Designing a minibinder against a PemK/MazF family toxin

Our target is a PemK/MazF family toxin from a type II toxin-antitoxin system of Verrucomicrobiota, possibly a single domain of it: MKPWDIYTWNFPHGKHPAVIIGPEPRCDNPDLEYVNVLACQSKRALRPARIIETILDEADGLDWPTLCRCDIIYLAPKAELTARRGRVCLERQKDMGARIIRLFGLLRG

We start from this 83-residue minibinder: GNGDDENISFEEFKKKLKKLFKQYGASKADYDEIVKEVAKLPPSIRNSVLKLAEALFEQAKKHPDVTLSSNVQVIAQLLKAAQ

Modelled complex:
Amino acid sequence: MKPWDIYTWNFPHGKHPAVIIGPEPRCDNPDLEYVNVLACQSKRALRPARIIETILDEADGLDWPTLCRCDIIYLAPKAELTARRGRVCLERQKDMGARIIRLFGLLRG
Amino acid sequence: GNGDDENISFEEFKKKLKKLFKQYGASKADYDEIVKEVAKLPPSIRNSVLKLAEALFEQAKKHPDVTLSSNVQVIAQLLKAAQ
């Protein structure tokens, strides 16, 4: 696995795409059990993304428009990450990096 | 915005970040890397970086195999991506 790869993880609220945001040394080290991820969900509704969300799609290797929450960072066991789905494209990596940082300032006051 | 989006000076940011890193036992080399990357970004992210660092360091306490340096590398990766 690599940073910005999209896997599948069984979150407490169900099985959904997971974006790896943990750094490459953490991803590559087999002695490290956990990695940092963002939770996504496939959208059924055509609503606009919220300020806490980024839309991922075919450019990121996903078959369907998918909302990625940028306001909560989970720790997932690497062994539970399955079925690689794709990778966040470079342009979206830049947007998501800035969004994650800003959200921690706005939501954690 | 609200009170959480008020800008701090770069010198105040460095002071607060240094206090945070000392509190958690993080290294000077990791501190220097974050300072370098934050210097390349607008002042508006400085408080957010402090809060993100604290949140990740607290999370690391619950997971003994998660090192402070690994969490600094997550922050540095996000800062580089945002540039």

The site on the target includes a helical stretch bearing G97, A98, I100 and I101, with F104 in the loop just beyond. Strands contribute W4, Y34, N36 and L75, and loops add P3, I21, P23 and I73. Charged side chains include R26 and E33. The binder meets this surface with helix 4, helix 5 and the loop between them.

None of these binders has been made or assayed, so every structure and every effect on binding is a prediction. Each trial alters the best design so far, which we call the reference, and is compared with it.

Trial 1. We begin with I45K and L78A together, and predicted affinity is lower. In the reference, the binder's I45 in helix 4 rests on target I101, while its L78 in helix 5 lies against target W4, G97, I100 and I101. The variant has no reliable bound structure, so we cannot inspect new contacts. Lysine brings charge to a greasy surface and alanine removes most of a packing side chain. Either could be responsible, and we keep neither.

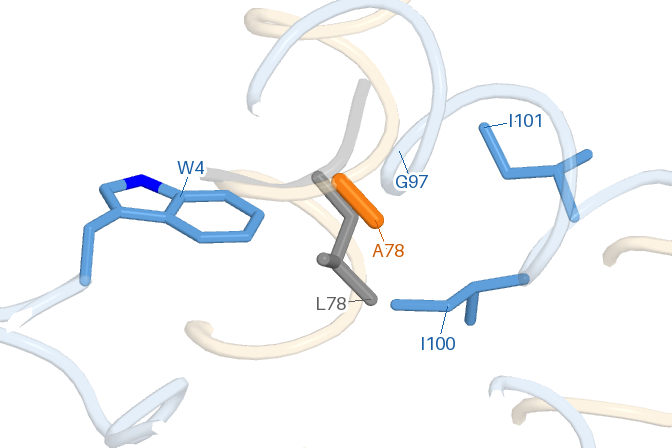
L78A beside target W4, G97, I100 and I101, with the old side chain in gray, the new one in orange and the target's residues in blue. Throughout, dashed lines are the polar contacts of just the one model drawn; the text goes by what most predictions agree on, which may be fewer bonds.

Trial 2. The pair L52V and T67Q comes out behind in the prediction. Binder L52, in helix 4, leans on the ring of target F104, and T67, in the loop, only grazes target R26. The variant's placement on the target is uncertain. Valine may be too short to reach the ring, but the longer glutamine arrives with it, so we cannot assign the loss. The reference stays.

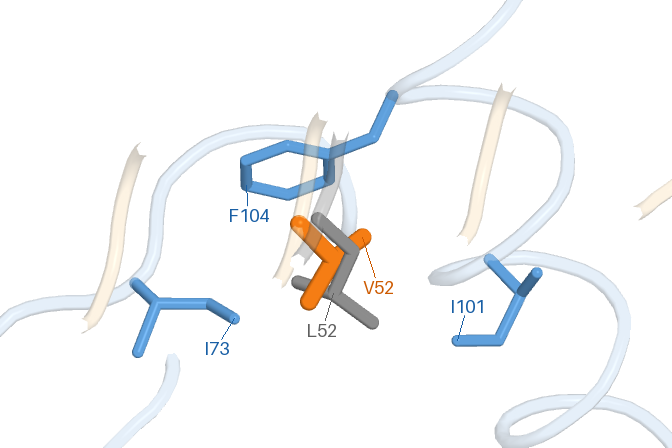
L52V with target I73, I101 and F104.

Trial 3. L78Y, on its own, underperforms in silico. The binder's leucine sits among target W4, G97, I100 and I101, and with tyrosine there is no dependable model of the complex. A plausible reading is that this nonpolar hollow has little room for a rigid ring and little to offer a hydroxyl group. We retain leucine.

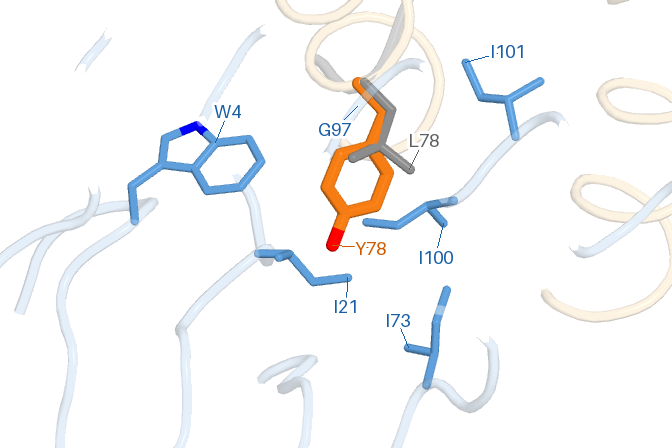
L78Y laid onto the earlier design's pose, among target W4, I21, I73, G97, I100 and I101.

Trial 4. D65N is predicted to be tolerated, ranking about level with the reference. This aspartate in the binder's loop hydrogen-bonds to the backbone of target E33, while sitting close to that residue's negative charge. Asparagine removes the like-charge pairing and also makes a hydrogen bond to E33. Apparently the repulsion costs little, or its relief is offset elsewhere. With no gain, D65 remains.

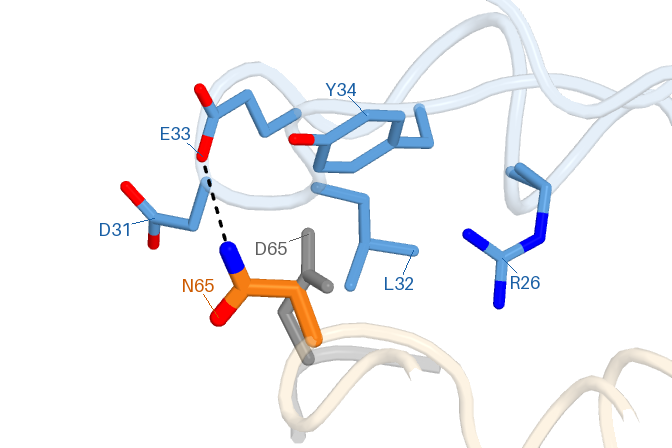
D65N near target R26, D31, L32, E33 and Y34.

Trial 5. With L56V, the design ranks worse. The binder's L56, in helix 4, only brushes target N36 and I73, yet the valine variant has no convincing docked arrangement. Such light contacts do not explain the result. Valine branches close to the backbone and suits helices less well than leucine, so the cost may lie within the binder. We leave it aside.

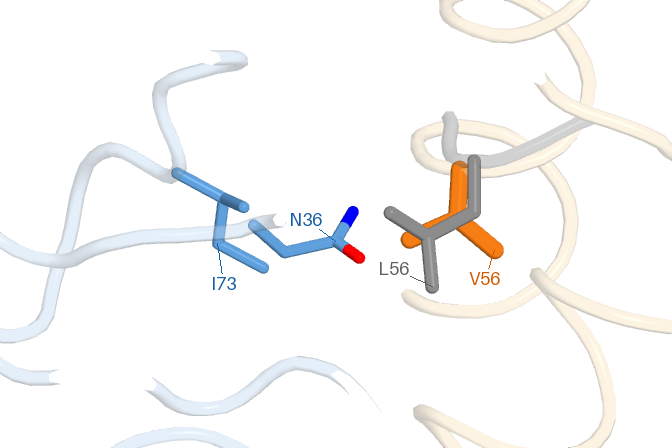
L56V with target N36 and I73.

Trial 6. Next come H63N and N71Q, and predicted affinity is much higher. In the binder's loop, H63 lies against target Y34 and L75, whereas the smaller asparagine keeps only L75. In helix 5, N71 scarcely reaches target N36, whereas glutamine, one carbon longer, hydrogen-bonds to target R26. Elsewhere, binder I45 and S48 gain contact with target R102, and S48 trades its packing on target I101 for a hydrogen bond to the backbone of I100. Binder D65 loses its bond to the target's E33 backbone. These distant changes suggest that the whole binder settles a little differently. We cannot credit either substitution alone, and both enter the new reference.

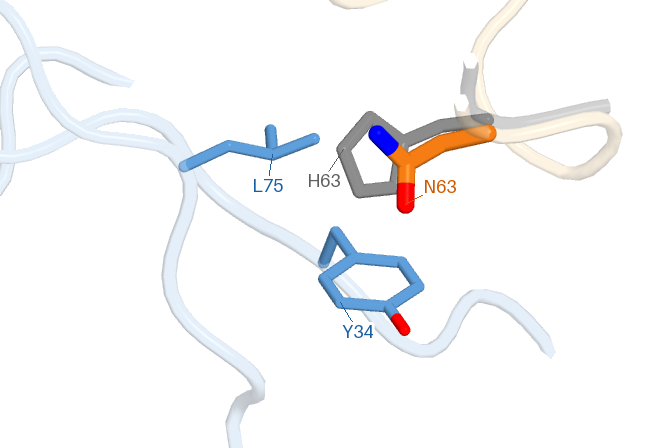
H63N with target Y34 and L75.

Trial 7. S70D leaves predicted affinity about where it was. The serine, in binder helix 5, touches and hydrogen-bonds to target R26, and aspartate turns this into a salt bridge. Binder D65 also gains a salt bridge and a backbone hydrogen bond with R26, plus contact with target L32. But binder Q71 loses its bond to R26, and binder V66 leaves target Y34. The arginine seems to be exchanging partners for no net benefit, and we stay with serine.

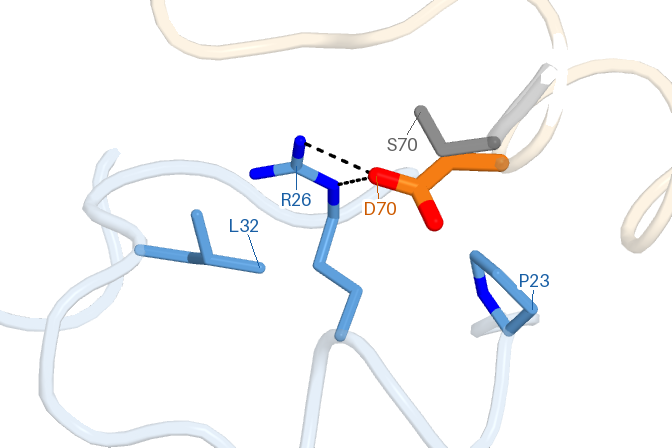
S70D with target P23, R26 and L32.

Trial 8. V66T is predicted to be severely damaging. This valine in the binder's loop nestles against target Y34 and L75. Threonine has almost the same shape, with a hydroxyl in place of a methyl, yet it makes only glancing contact with those residues and target R26. Binder Q59 also loses its packing on L75. Since size hardly changes, the likely cause is polarity: a hydroxyl gives up water here without finding a good partner. Valine stays.

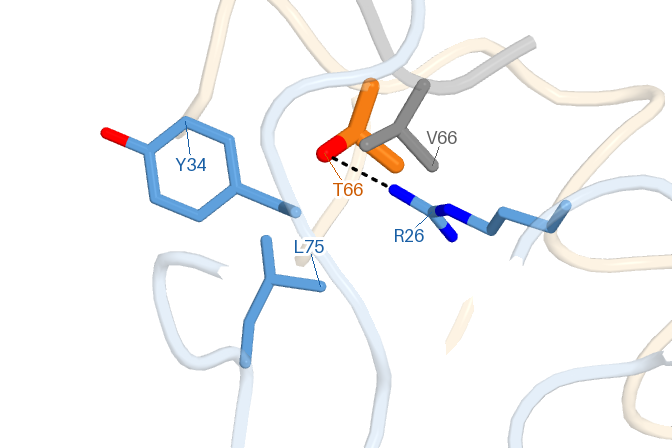
V66T with target R26, Y34 and L75.

Trial 9. Now Q59M, which comes out behind in the prediction. From binder helix 4, the glutamine hydrogen-bonds to target N36 and the backbone of I73, and rests on L75. Methionine lies against I73 and L75 but cannot replace those bonds. Binder D65 gains interactions with target R26 and E33, while binder S70 and Q71 lose their bonds to R26 and binder V66 loses target Y34. This spot probably needs the amide to satisfy the target's polar groups, and we keep Q59.

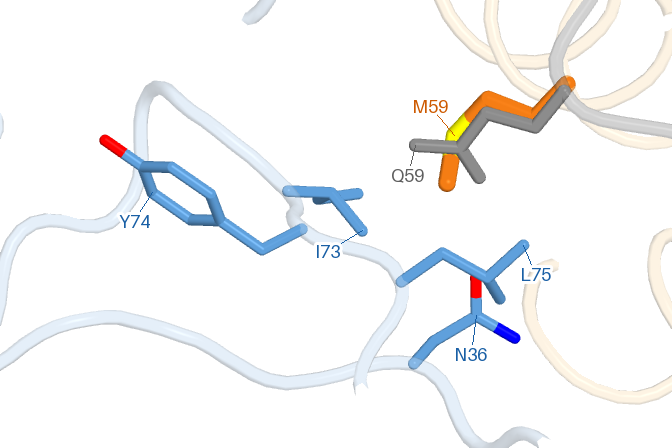
Q59M with target N36, I73, Y74 and L75.

Trial 10. Combining Q71Y with A82W makes predicted affinity much lower. Both positions are in binder helix 5, where Q71 hydrogen-bonds to target R26 and A82 sits against target A98. No trustworthy complex emerges for the variant. Tyrosine may disturb the polar contact, or tryptophan may wedge apart two closely approaching helices. The trial cannot separate these possibilities, and both substitutions are dropped.

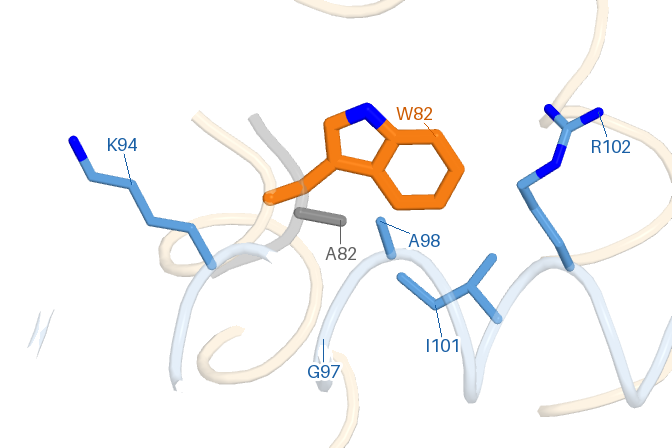
A82W with target K94, G97, A98, I101 and R102.

Trial 11. A55Y ranks worse than the reference. The alanine, in binder helix 4, touches target F104. Tyrosine keeps that contact, adds packing on target I73 and hydrogen-bonds to its backbone. Binder D65 gains a bond to the target's E33 backbone too. However, binder Q71 now bonds to target N36 while binder Q59 no longer does, and binder V66 loses target Y34. The larger ring may win its own contacts at its neighbours' expense, so alanine remains.

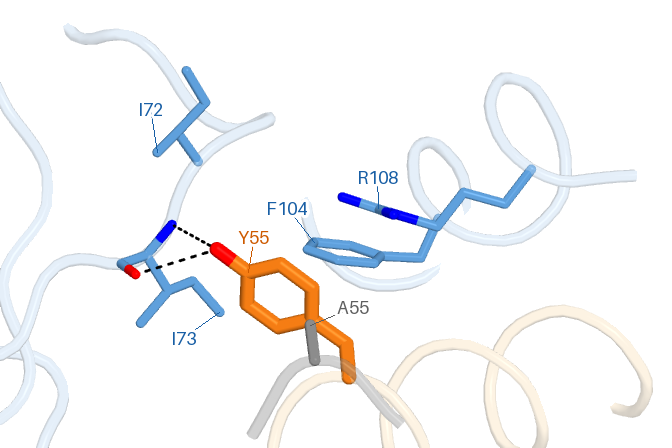
A55Y with target I72, I73, F104 and R108.

Trial 12. L56M together with L78Y underperforms by a wide margin in silico. In this reference, binder L56 rests on target I73, and binder L78 on target W4, I100 and I101. The variant's binding mode is unresolved. Tyrosine at 78 is already unfavorable alone in trial 3, making it the natural suspect, although methionine may contribute. Neither is carried forward.

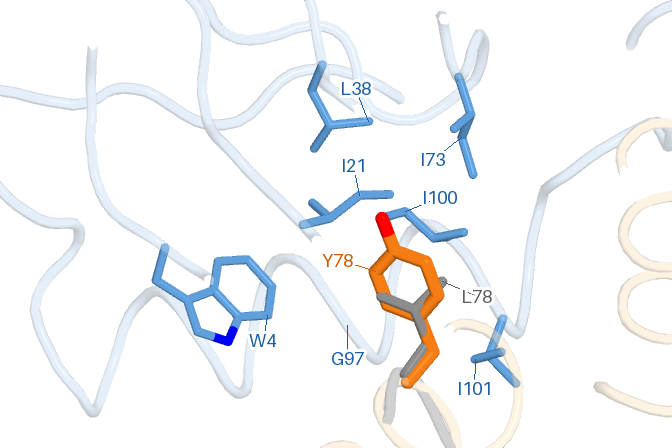
L78Y laid onto the earlier design's pose, with target W4, I21, L38, I73, G97, I100 and I101.

Trial 13. The single substitution L78H comes out far behind in the prediction. Leucine's packing against target W4, I100 and I101 gives way to a complex that cannot be modelled with confidence. Histidine is smaller than tyrosine, so bulk alone seems an incomplete explanation. Both are flat rings with polar atoms, and the alanine of trial 1 is much shorter than leucine. All are consistent with a hollow that needs filling by an aliphatic side chain, and we keep L78.

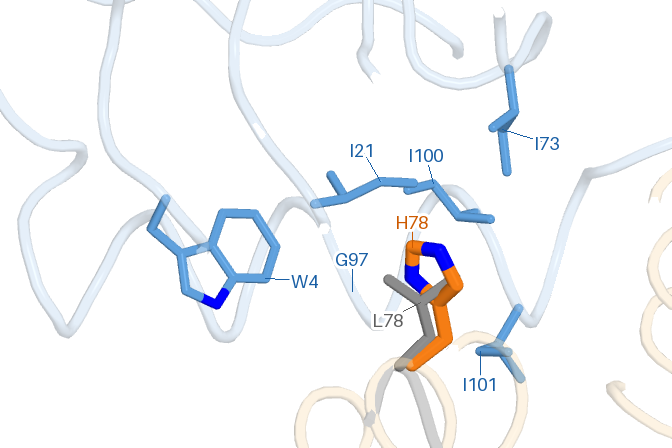
L78H laid onto the earlier design's pose, among target W4, I21, I73, G97, I100 and I101.

Trial 14. A81M is predicted to be tolerated, with no clear change in rank. Near the end of binder helix 5, the alanine lightly skirts target W4, Q93, K94 and G97. Methionine reaches far enough to lie on W4 and Q93. There appears to be room at this edge, but covering it may only repay the cost of pinning down a flexible side chain. The reference is unchanged.

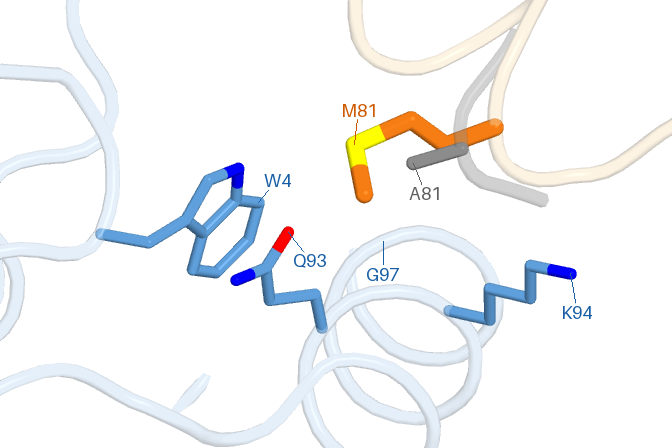
A81M with target W4, Q93, K94 and G97.

Trial 15. For A26G, predicted affinity is higher. This position lies in a binder loop, and neither alanine nor glycine has a lasting contact with the target. Binder D65 regains its hydrogen bond to the target's E33 backbone, but that also happens in trials 9 and 11, which rank worse. The contacts therefore do not explain the gain. Glycine allows backbone angles that alanine disfavors and may ease the binder's own fold. This variant becomes the reference.

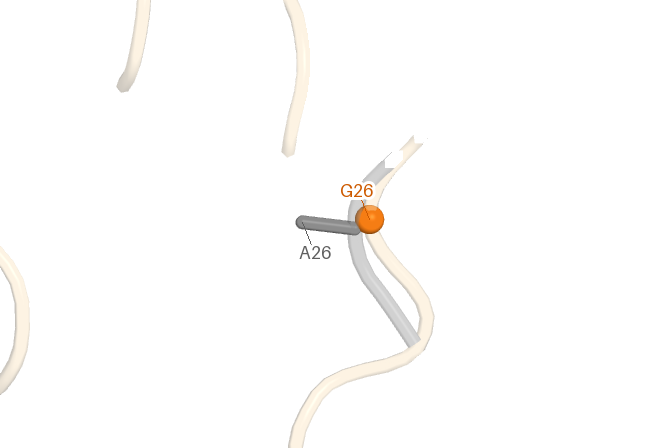
A26G, with no target residue close enough to be drawn.

Trial 16. S48E paired with L56S is predicted to be highly damaging. Binder S48, in helix 4, hydrogen-bonds to the target backbone at I100, I101 and F104 and touches R102 and L106, while binder L56 rests on target I73. The variant finds no credible position on the target. A serine hydroxyl can donate a hydrogen bond to the carbonyls exposed at a helix end, which the larger, negative glutamate cannot. Serine at 56 also removes nonpolar bulk. Either could account for the loss, and we take neither.

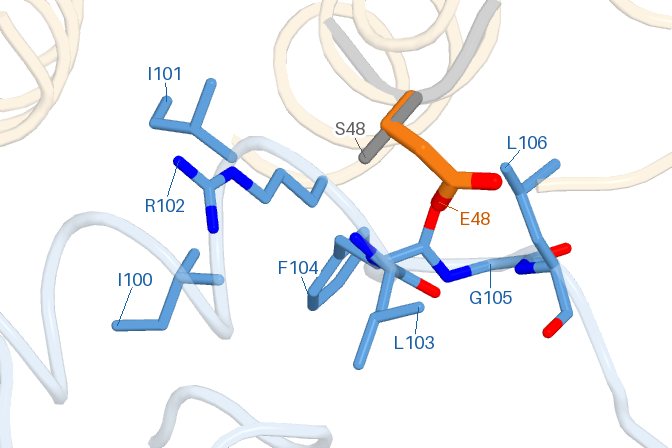
S48E laid onto the earlier design's pose, beside target residues I100 through L106.

Trial 17. Q77I outperforms the reference in silico. The glutamine, in binder helix 5, hydrogen-bonds to the target backbone at I21 and E24 and touches P23. Isoleucine gives up those bonds and lies against the rings of target P3, W4 and P23. Nearby, binder V74 shifts from target P23 to N36, binder A81 gains target W4, and binder A82 gains target G97. Nonpolar packing seems to be worth more here than the hydrogen bonds, perhaps because it also seats the helix more closely. We adopt it.

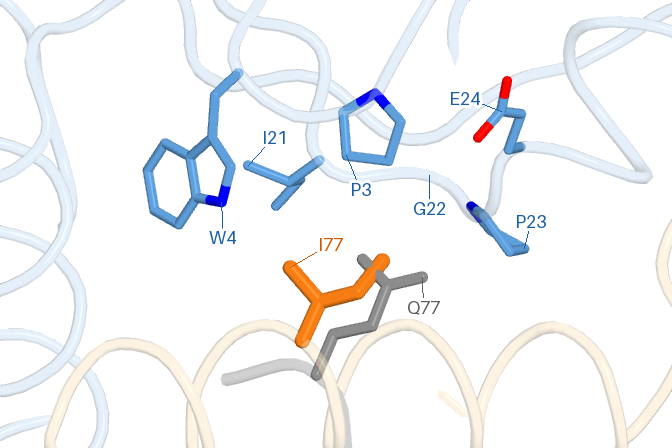
Q77I with target P3, W4, I21, G22, P23 and E24.

That gives us the best design of the run, carrying A26G, H63N, N71Q and Q77I. It ranks far better than the start in the prediction, and its interface is modelled with confidence. Here is its sequence: GNGDDENISFEEFKKKLKKLFKQYGGSKADYDEIVKEVAKLPPSIRNSVLKLAEALFEQAKKNPDVTLSSQVQVIAILLKAAQ

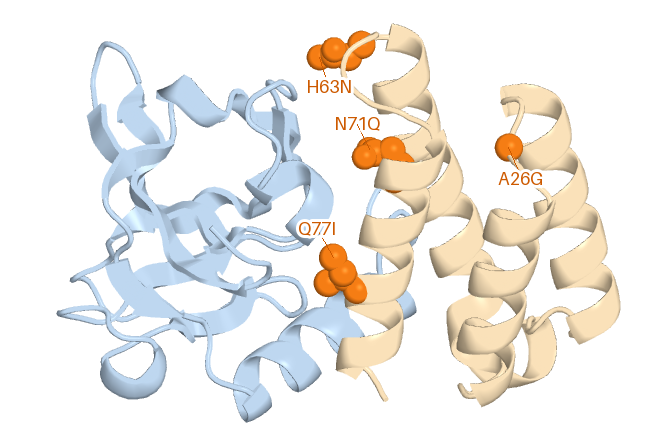
The whole final complex, with the target in pale blue, the binder in pale orange and the side chains that differ from the start as orange spheres.

So what does this target want from a binder? The predictions favor aliphatic side chains on its nonpolar patches: binder L78 against target W4 and I100, binder I77 against target P3, W4 and P23, and binder V66 against target L75. Leucine is also preferred to valine at binder position 56, beside target I73. Binder I45, L52 and L79 cover the surface around target I101 and F104, though their individual contributions are not isolated.

Polar groups are favored where they have well-placed partners. Binder Q59 bonds to target N36 and the I73 backbone, and binder S48, changed only in a pair, bonds to the target backbone around I100. Binder N63 and Q71 are favored together, with Q71 reaching target N36 in the final model. Away from the interface, glycine is preferred to alanine at binder position 26.

The predictions argue against polar rings at binder position 78, a hydroxyl at 66, loss of the amide at 59 and a bulky ring at 55, with weaker evidence against one at 82. Changing charge at 65 or 70, or lengthening the side chain at 81, brings no computed gain. What they favor overall is a close nonpolar fit that leaves the hydrogen bonds of binder Q59 and S48 in place.